# Sequence variants of a ferredoxin minibinder

The target was a ferredoxin from Bacteroidota.

Target sequence: MIHITVEDRTGSVETIEIPEDINLSLMEVLKASEYNILATCGGMALCATCHVEVLSGMERLHEASDDELNMLDTLPDADENSRLACQIRLNEQLDGLHIKIKGSLD

Starting binder sequence: SPALFDETERELQALKRRYSGSAKVAQAVIIAISLNRDLREAVEAGDEAGAMDIAMKFMNAMRQLRRWRAEYDRANQ

Predicted complex (target, then binder):
Amino acid sequence: MIHITVEDRTGSVETIEIPEDINLSLMEVLKASEYNILATCGGMALCATCHVEVLSGMERLHEASDDELNMLDTLPDADENSRLACQIRLNEQLDGLHIKIKGSLD
Amino acid sequence: SPALFDETERELQALKRRYSGSAKVAQAVIIAISLNRDLREAVEAGDEAGAMDIAMKFMNAMRQLRRWRAEYDRANQ
């Protein structure tokens, strides 16, 4: 099981458990866990609503692609710790990741 | 077909209750329910590429779910 700590927009912090072999992105898991992630992101789609801030564990993530960086550049609240949850593939290396939900609700 | 999505969700909700003792199965079922709802929305919106992508993720989740159910059943017989 992968353990990810999630801070929601209210400041509530919870740890979720995810099976490591399910081959999903962080976005699908956050949505399934009922964190207010508004839109479904496709594999090629760039989804501003899945914006997260990585509070710890950035070194465990693969580098963002040019497409991800271009989408993040359009977001006024994005910073150097910003990622798109749809672009973060879950695996056992992500155990202990700590994130904050940033994506728009509209 | 809308009836297919509703039947699928009923089956997954039943699996969630039946396998509540397995963290792997329970979490896989929760994810499969979310994917089934996302797939319905993508189909209704006419998002063919999105629906295809979600359908593949759903099928993979169901394959893993069947594997972990079998493991749990063997361990608890």

All structures and effects on binding were predicted by computer, not measured.

## Variant 1: A23K

A23K, in binder helix 2, was predicted to be beneficial relative to the starting design. Alanine had only grazed target M1, whereas lysine lay against E17, on a target strand, and formed a salt bridge with it. Its length and positive charge probably suited this acidic neighbour. The variant became the reference, the best design so far, on which the next mutation was made and judged.

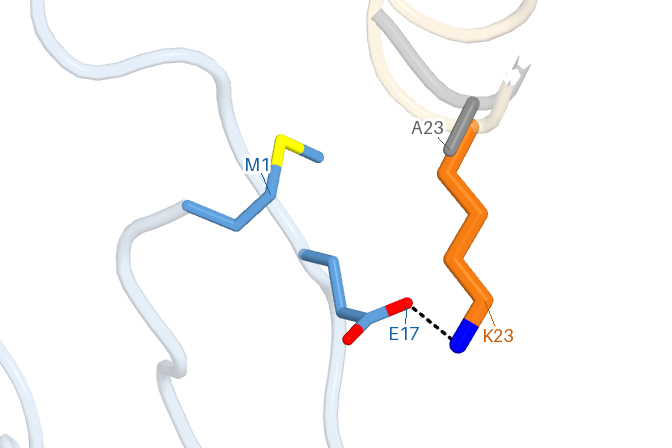
A23K beside target M1 and E17, with the old side chain gray, the new one orange and target residues blue. The close-ups each come from a single predicted structure, whose polar contacts are dashed; the text goes by what most predictions agree on, which may be fewer bonds.

## Variant 2: S34K

The prediction for S34K was strongly deleterious. The small helix 2 serine had sat against A32 in a target helix. Lysine may have been too long for that space, but the variant could not be placed reliably, so its contacts were unknown. S34 was kept.

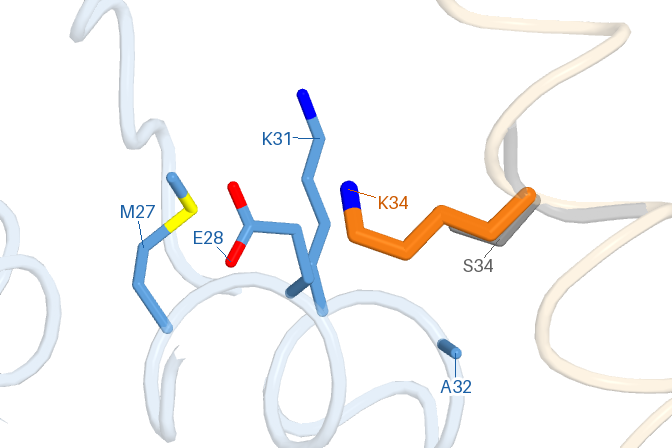
S34K laid onto the earlier design's pose, with target M27, E28, K31 and A32.

## Variant 3: K23Y

K23Y was predicted to be deleterious. Tyrosine lacks the charge needed for lysine's salt bridge with target E17, as did the original alanine, which may explain why both fared worse. No dependable pose was available to check this, and the reference kept K23.

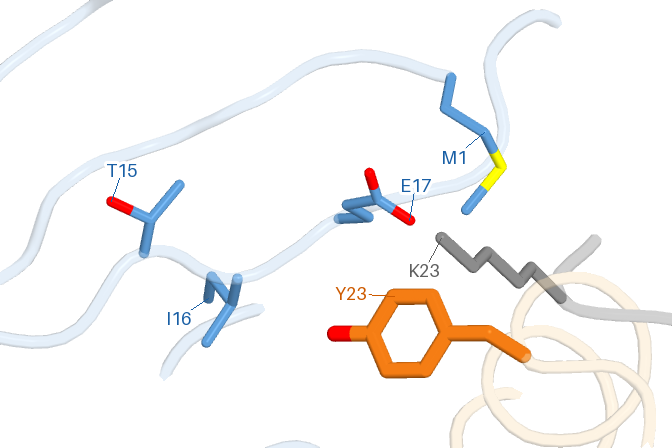
K23Y with target M1, T15, I16 and E17.

## Variant 4: R67K

In binder helix 3, R67K had a neutral predicted effect. Arginine had formed a salt bridge with D21 in a target loop, while lysine made no lasting contact. The loss appeared to cost little in this design, and the reference was unchanged.

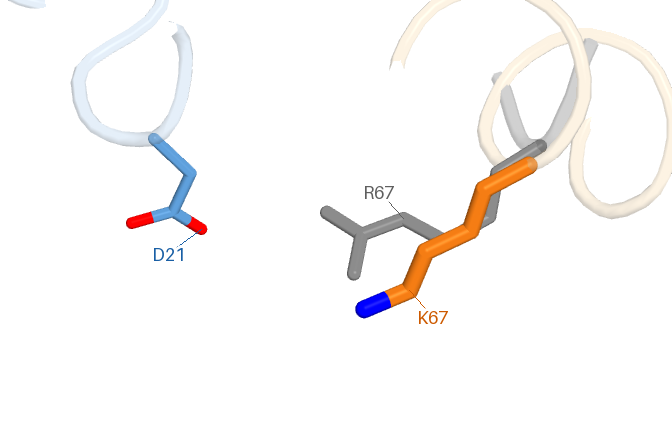
R67K and target D21.

## Variant 5: Q64I

Q64I, also in helix 3, was predicted to be beneficial. Glutamine had only brushed target D21, but isoleucine nestled against P19, D21 and I22. A branched hydrocarbon side chain plausibly matched the nonpolar proline and isoleucine of this loop.

The pose also shifted. Binder N60 gained a hydrogen bond to the target D21 backbone, and binder W68 met target M1. Meanwhile, binder K24 and Q27 lost their packing against target P19, as did binder D38 against target K31. The benefit may therefore have reflected the whole rearrangement. Q64I joined A23K in the reference.

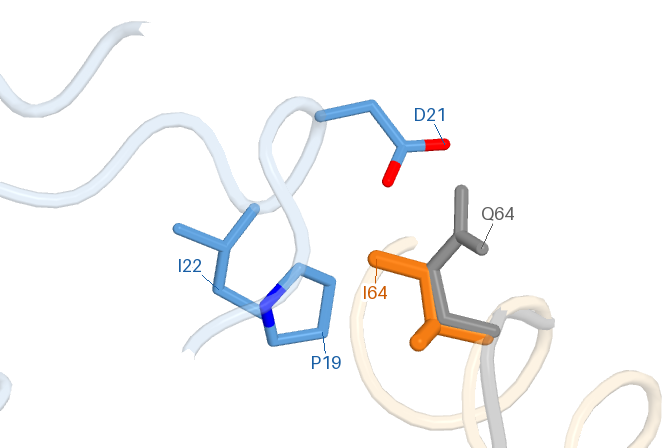
Q64I with target P19, D21 and I22, the old binder laid onto the new pose.

## Variant 6: R67K

Made on the updated reference, R67K was predicted to be deleterious. Again the salt bridge with target D21 disappeared, and lysine found no stable partner. The local change thus did not explain the difference from variant 4, although the shifted pose may have relied more on arginine. A mutation's effect can depend on its background. R67 stayed.

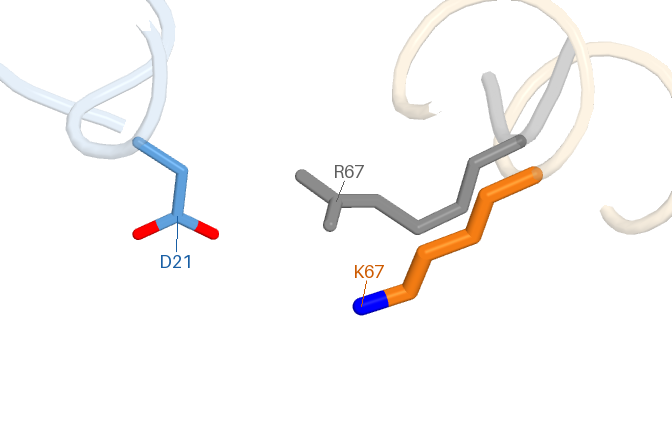
R67K beside target D21.

## Variant 7: I30K

A strongly beneficial effect was predicted for I30K, in helix 2. Isoleucine had made glancing contact with target A32 and S33, and lysine merely skimmed A32. Elsewhere, binder K23 gained a hydrogen bond to the target T15 backbone, and binder I31 settled against target A32.

Lysine's own contacts could not account for so large a gain. Exchanging a poorly buried hydrophobic group for a flexible, polar one may have let the helix seat better. I30K was carried forward.

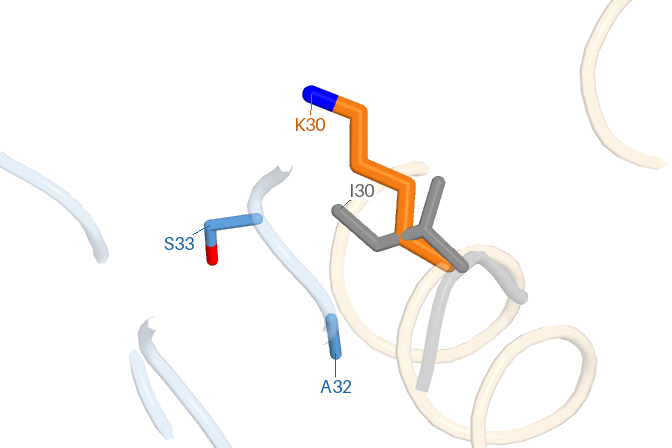
I30K near target A32 and S33.

## Variant 8: R67A

R67A was predicted to be deleterious and was not kept. Short and uncharged, alanine gave up the salt bridge with target D21 and put nothing in its place. Together with variant 6, this suggested that arginine's reach and charged group mattered once the binder carried I64.

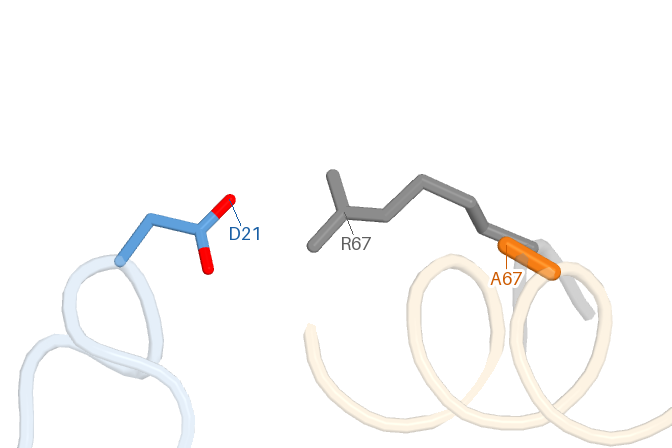
R67A and target D21.

## Variant 9: W68M

For W68M, in helix 3, the prediction was beneficial. Tryptophan had rested on target M1 and P19. Methionine retained only P19, while binder K24 gained packing against target E17. The slimmer side chain may have made room for the neighbouring helix to fit more closely. This variant became the reference.

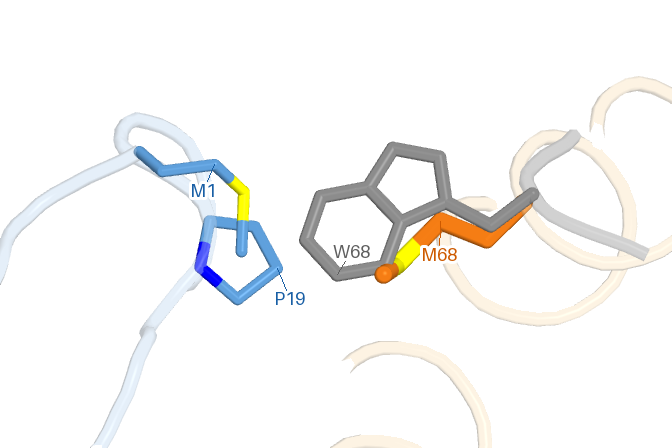
W68M with target M1 and P19.

## Variant 10: K24H

K24H was predicted to be neutral. At this helix 2 position, histidine lay against target M1 and E17 as lysine had, and added a hydrogen bond to E17. Binder K23 also regained a salt bridge with target E17, and binder M68 reached target M1. These extra contacts brought no clear advantage, so K24 remained.

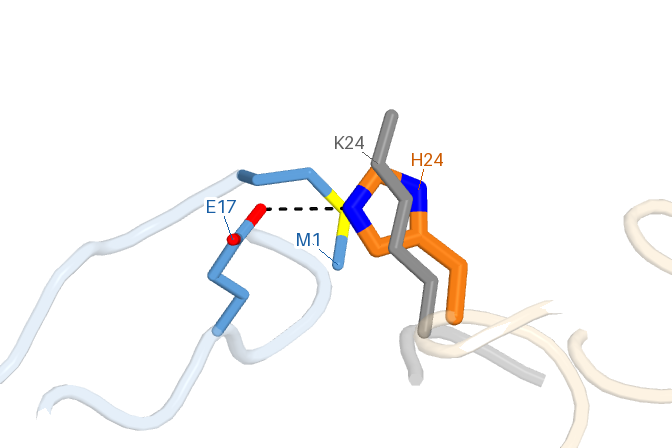
K24H beside target M1 and E17.

## Variant 11: Q27L

The predicted effect of Q27L, in helix 2, was neutral. Glutamine had packed against target I18 and hydrogen-bonded to target S33. Leucine, whose side chain cannot form that bond, made only light contact with target I16, E17, I18 and S33. The contacts did not show why this was tolerated. The reference kept Q27.

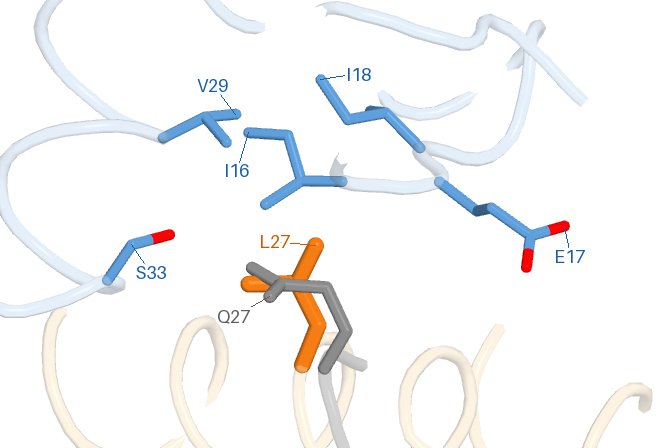
Q27L among target I16, E17, I18, V29 and S33.

## Variant 12: R17Q

R17Q, in binder helix 1, was predicted to be neutral. Neither side chain engaged the target consistently, which probably explained why removing the charge mattered so little. The mutation was not retained.

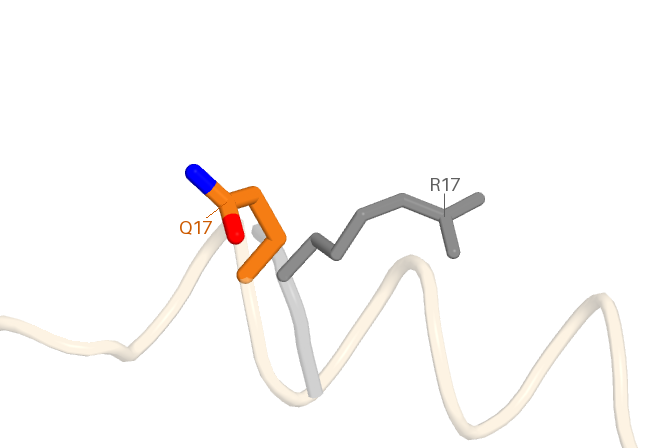
R17Q, with no target residue close enough to be drawn.

## Variant 13: I64W

I64W was predicted to be strongly deleterious. Tryptophan kept isoleucine's contacts with target P19 and I22, but left D21 and extended to M1 and I18. Binder I31 moved from target I22 to target L24, binder K24 came off target M1, and binder N60 lost its hydrogen bond to the target D21 backbone. The bulky ring seemed to fit only at its neighbours' expense, and I64 stayed.

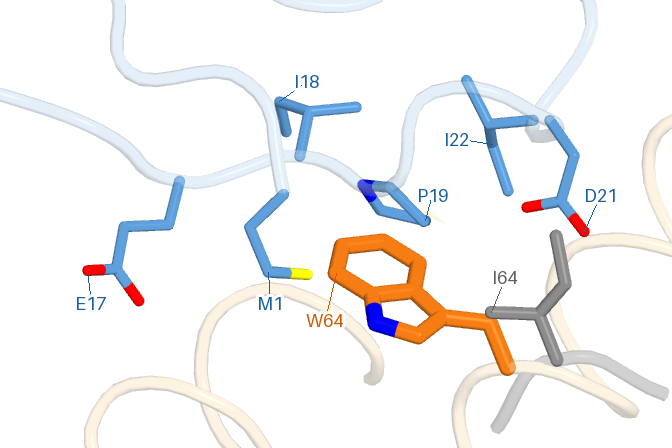
I64W with target M1, E17, I18, P19, D21 and I22.

## Variant 14: I64M

A deleterious effect was predicted for I64M. Like isoleucine, methionine contacted target P19, D21 and I22, and binder K16 gained a salt bridge with target E34. However, packing was lost between binder I31 and target I22 and between binder K57 and target E28, along with the salt bridge from binder R63 to target D21. Shape apparently mattered as well as hydrophobicity. The reference was unchanged.

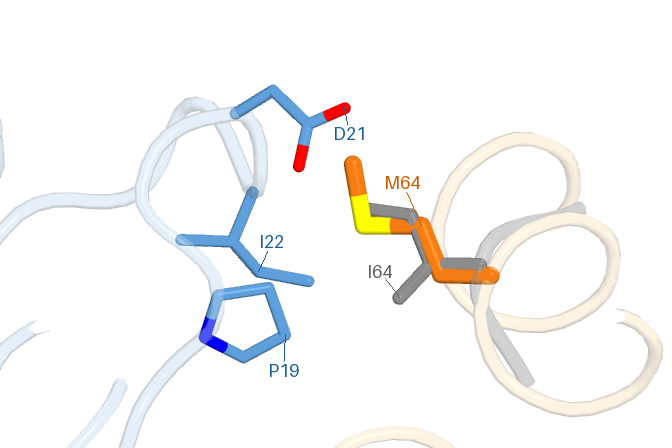
I64M against target P19, D21 and I22.

## Variant 15: M68L

M68L came out neutral in the prediction. Leucine touched target P19 more lightly than methionine had, suggesting that either medium-sized nonpolar side chain could serve here. M68 was retained.

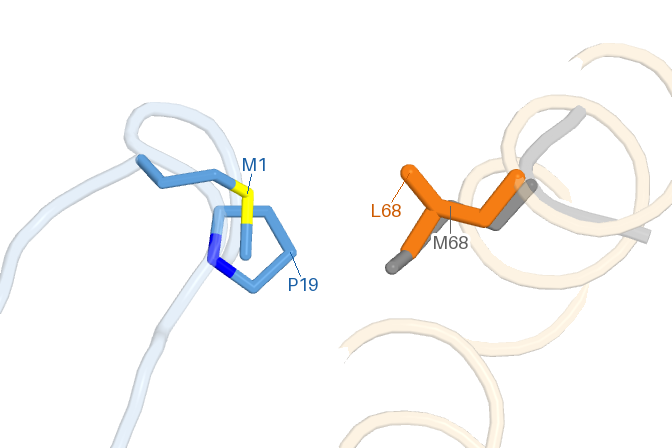
M68L near target M1 and P19.

## Variant 16: I64K

I64K was predicted to be strongly deleterious. Lysine still contacted target D21 and I22 and added a hydrogen bond to the target E20 backbone, but it no longer covered P19. Binder I31 lost its packing against target I22 and A32, as did binder K57 against target E28. Despite the nearby acidic residues, this site appeared to favor a compact nonpolar group over a positive charge. I64 was kept.

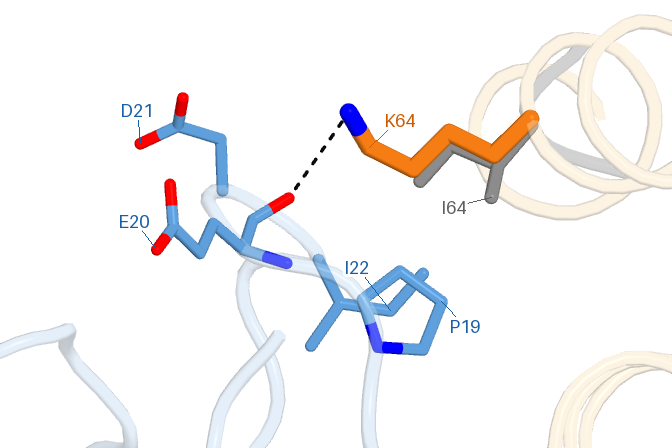
I64K with target P19, E20, D21 and I22.

## The final design

The best design overall was variant 9, A23K/I30K/Q64I/W68M. Together, these mutations were predicted to be strongly beneficial relative to the start, and the interface was modelled with confidence.

Final binder sequence: SPALFDETERELQALKRRYSGSKKVAQAVKIAISLNRDLREAVEAGDEAGAMDIAMKFMNAMRILRRMRAEYDRANQ

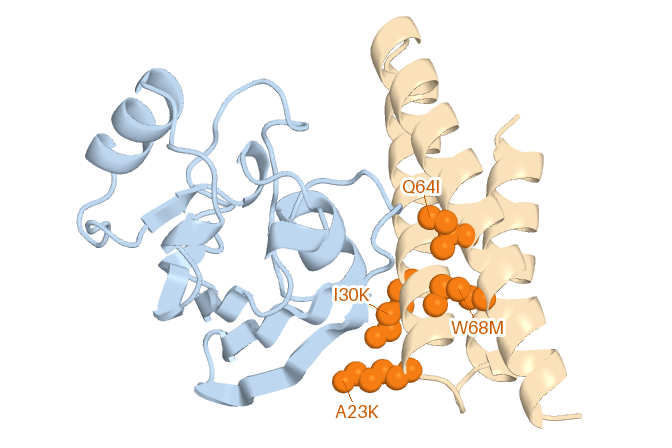
The final complex, with the target pale blue, the binder pale orange and the side chains that differ from the start as orange spheres.

## What the predictions favored

On binder helix 3, the predictions favored compact nonpolar packing against the target loop from P19 to I22. Isoleucine was the best residue tried at position 64, and methionine or leucine suited position 68. Polar contacts flanked them: binder N60 hydrogen-bonded to the loop's backbone, and binder R63 and R67 formed salt bridges with target D21.

On helix 2, they favored lysine at position 23, beside the target strand, lysine at 30 despite its scant contact, and the small serine at 34. Positions 24 and 27 tolerated histidine and leucine, respectively. Binder I31 and L35 covered target I22, A32 and L24, while binder D38 and K57 paired with target K31 and E28. These four binder residues, like N60 and R63, were never mutated, so their importance was inferred from structure alone.

The predictions argued against lysine at binder position 34, tyrosine at 23, tryptophan at 68, bulky, flexible or charged replacements for I64, and giving up R67 once I64 was present. Across the series, a side chain's effect on its neighbours' fit often seemed to matter more than the contacts it added itself.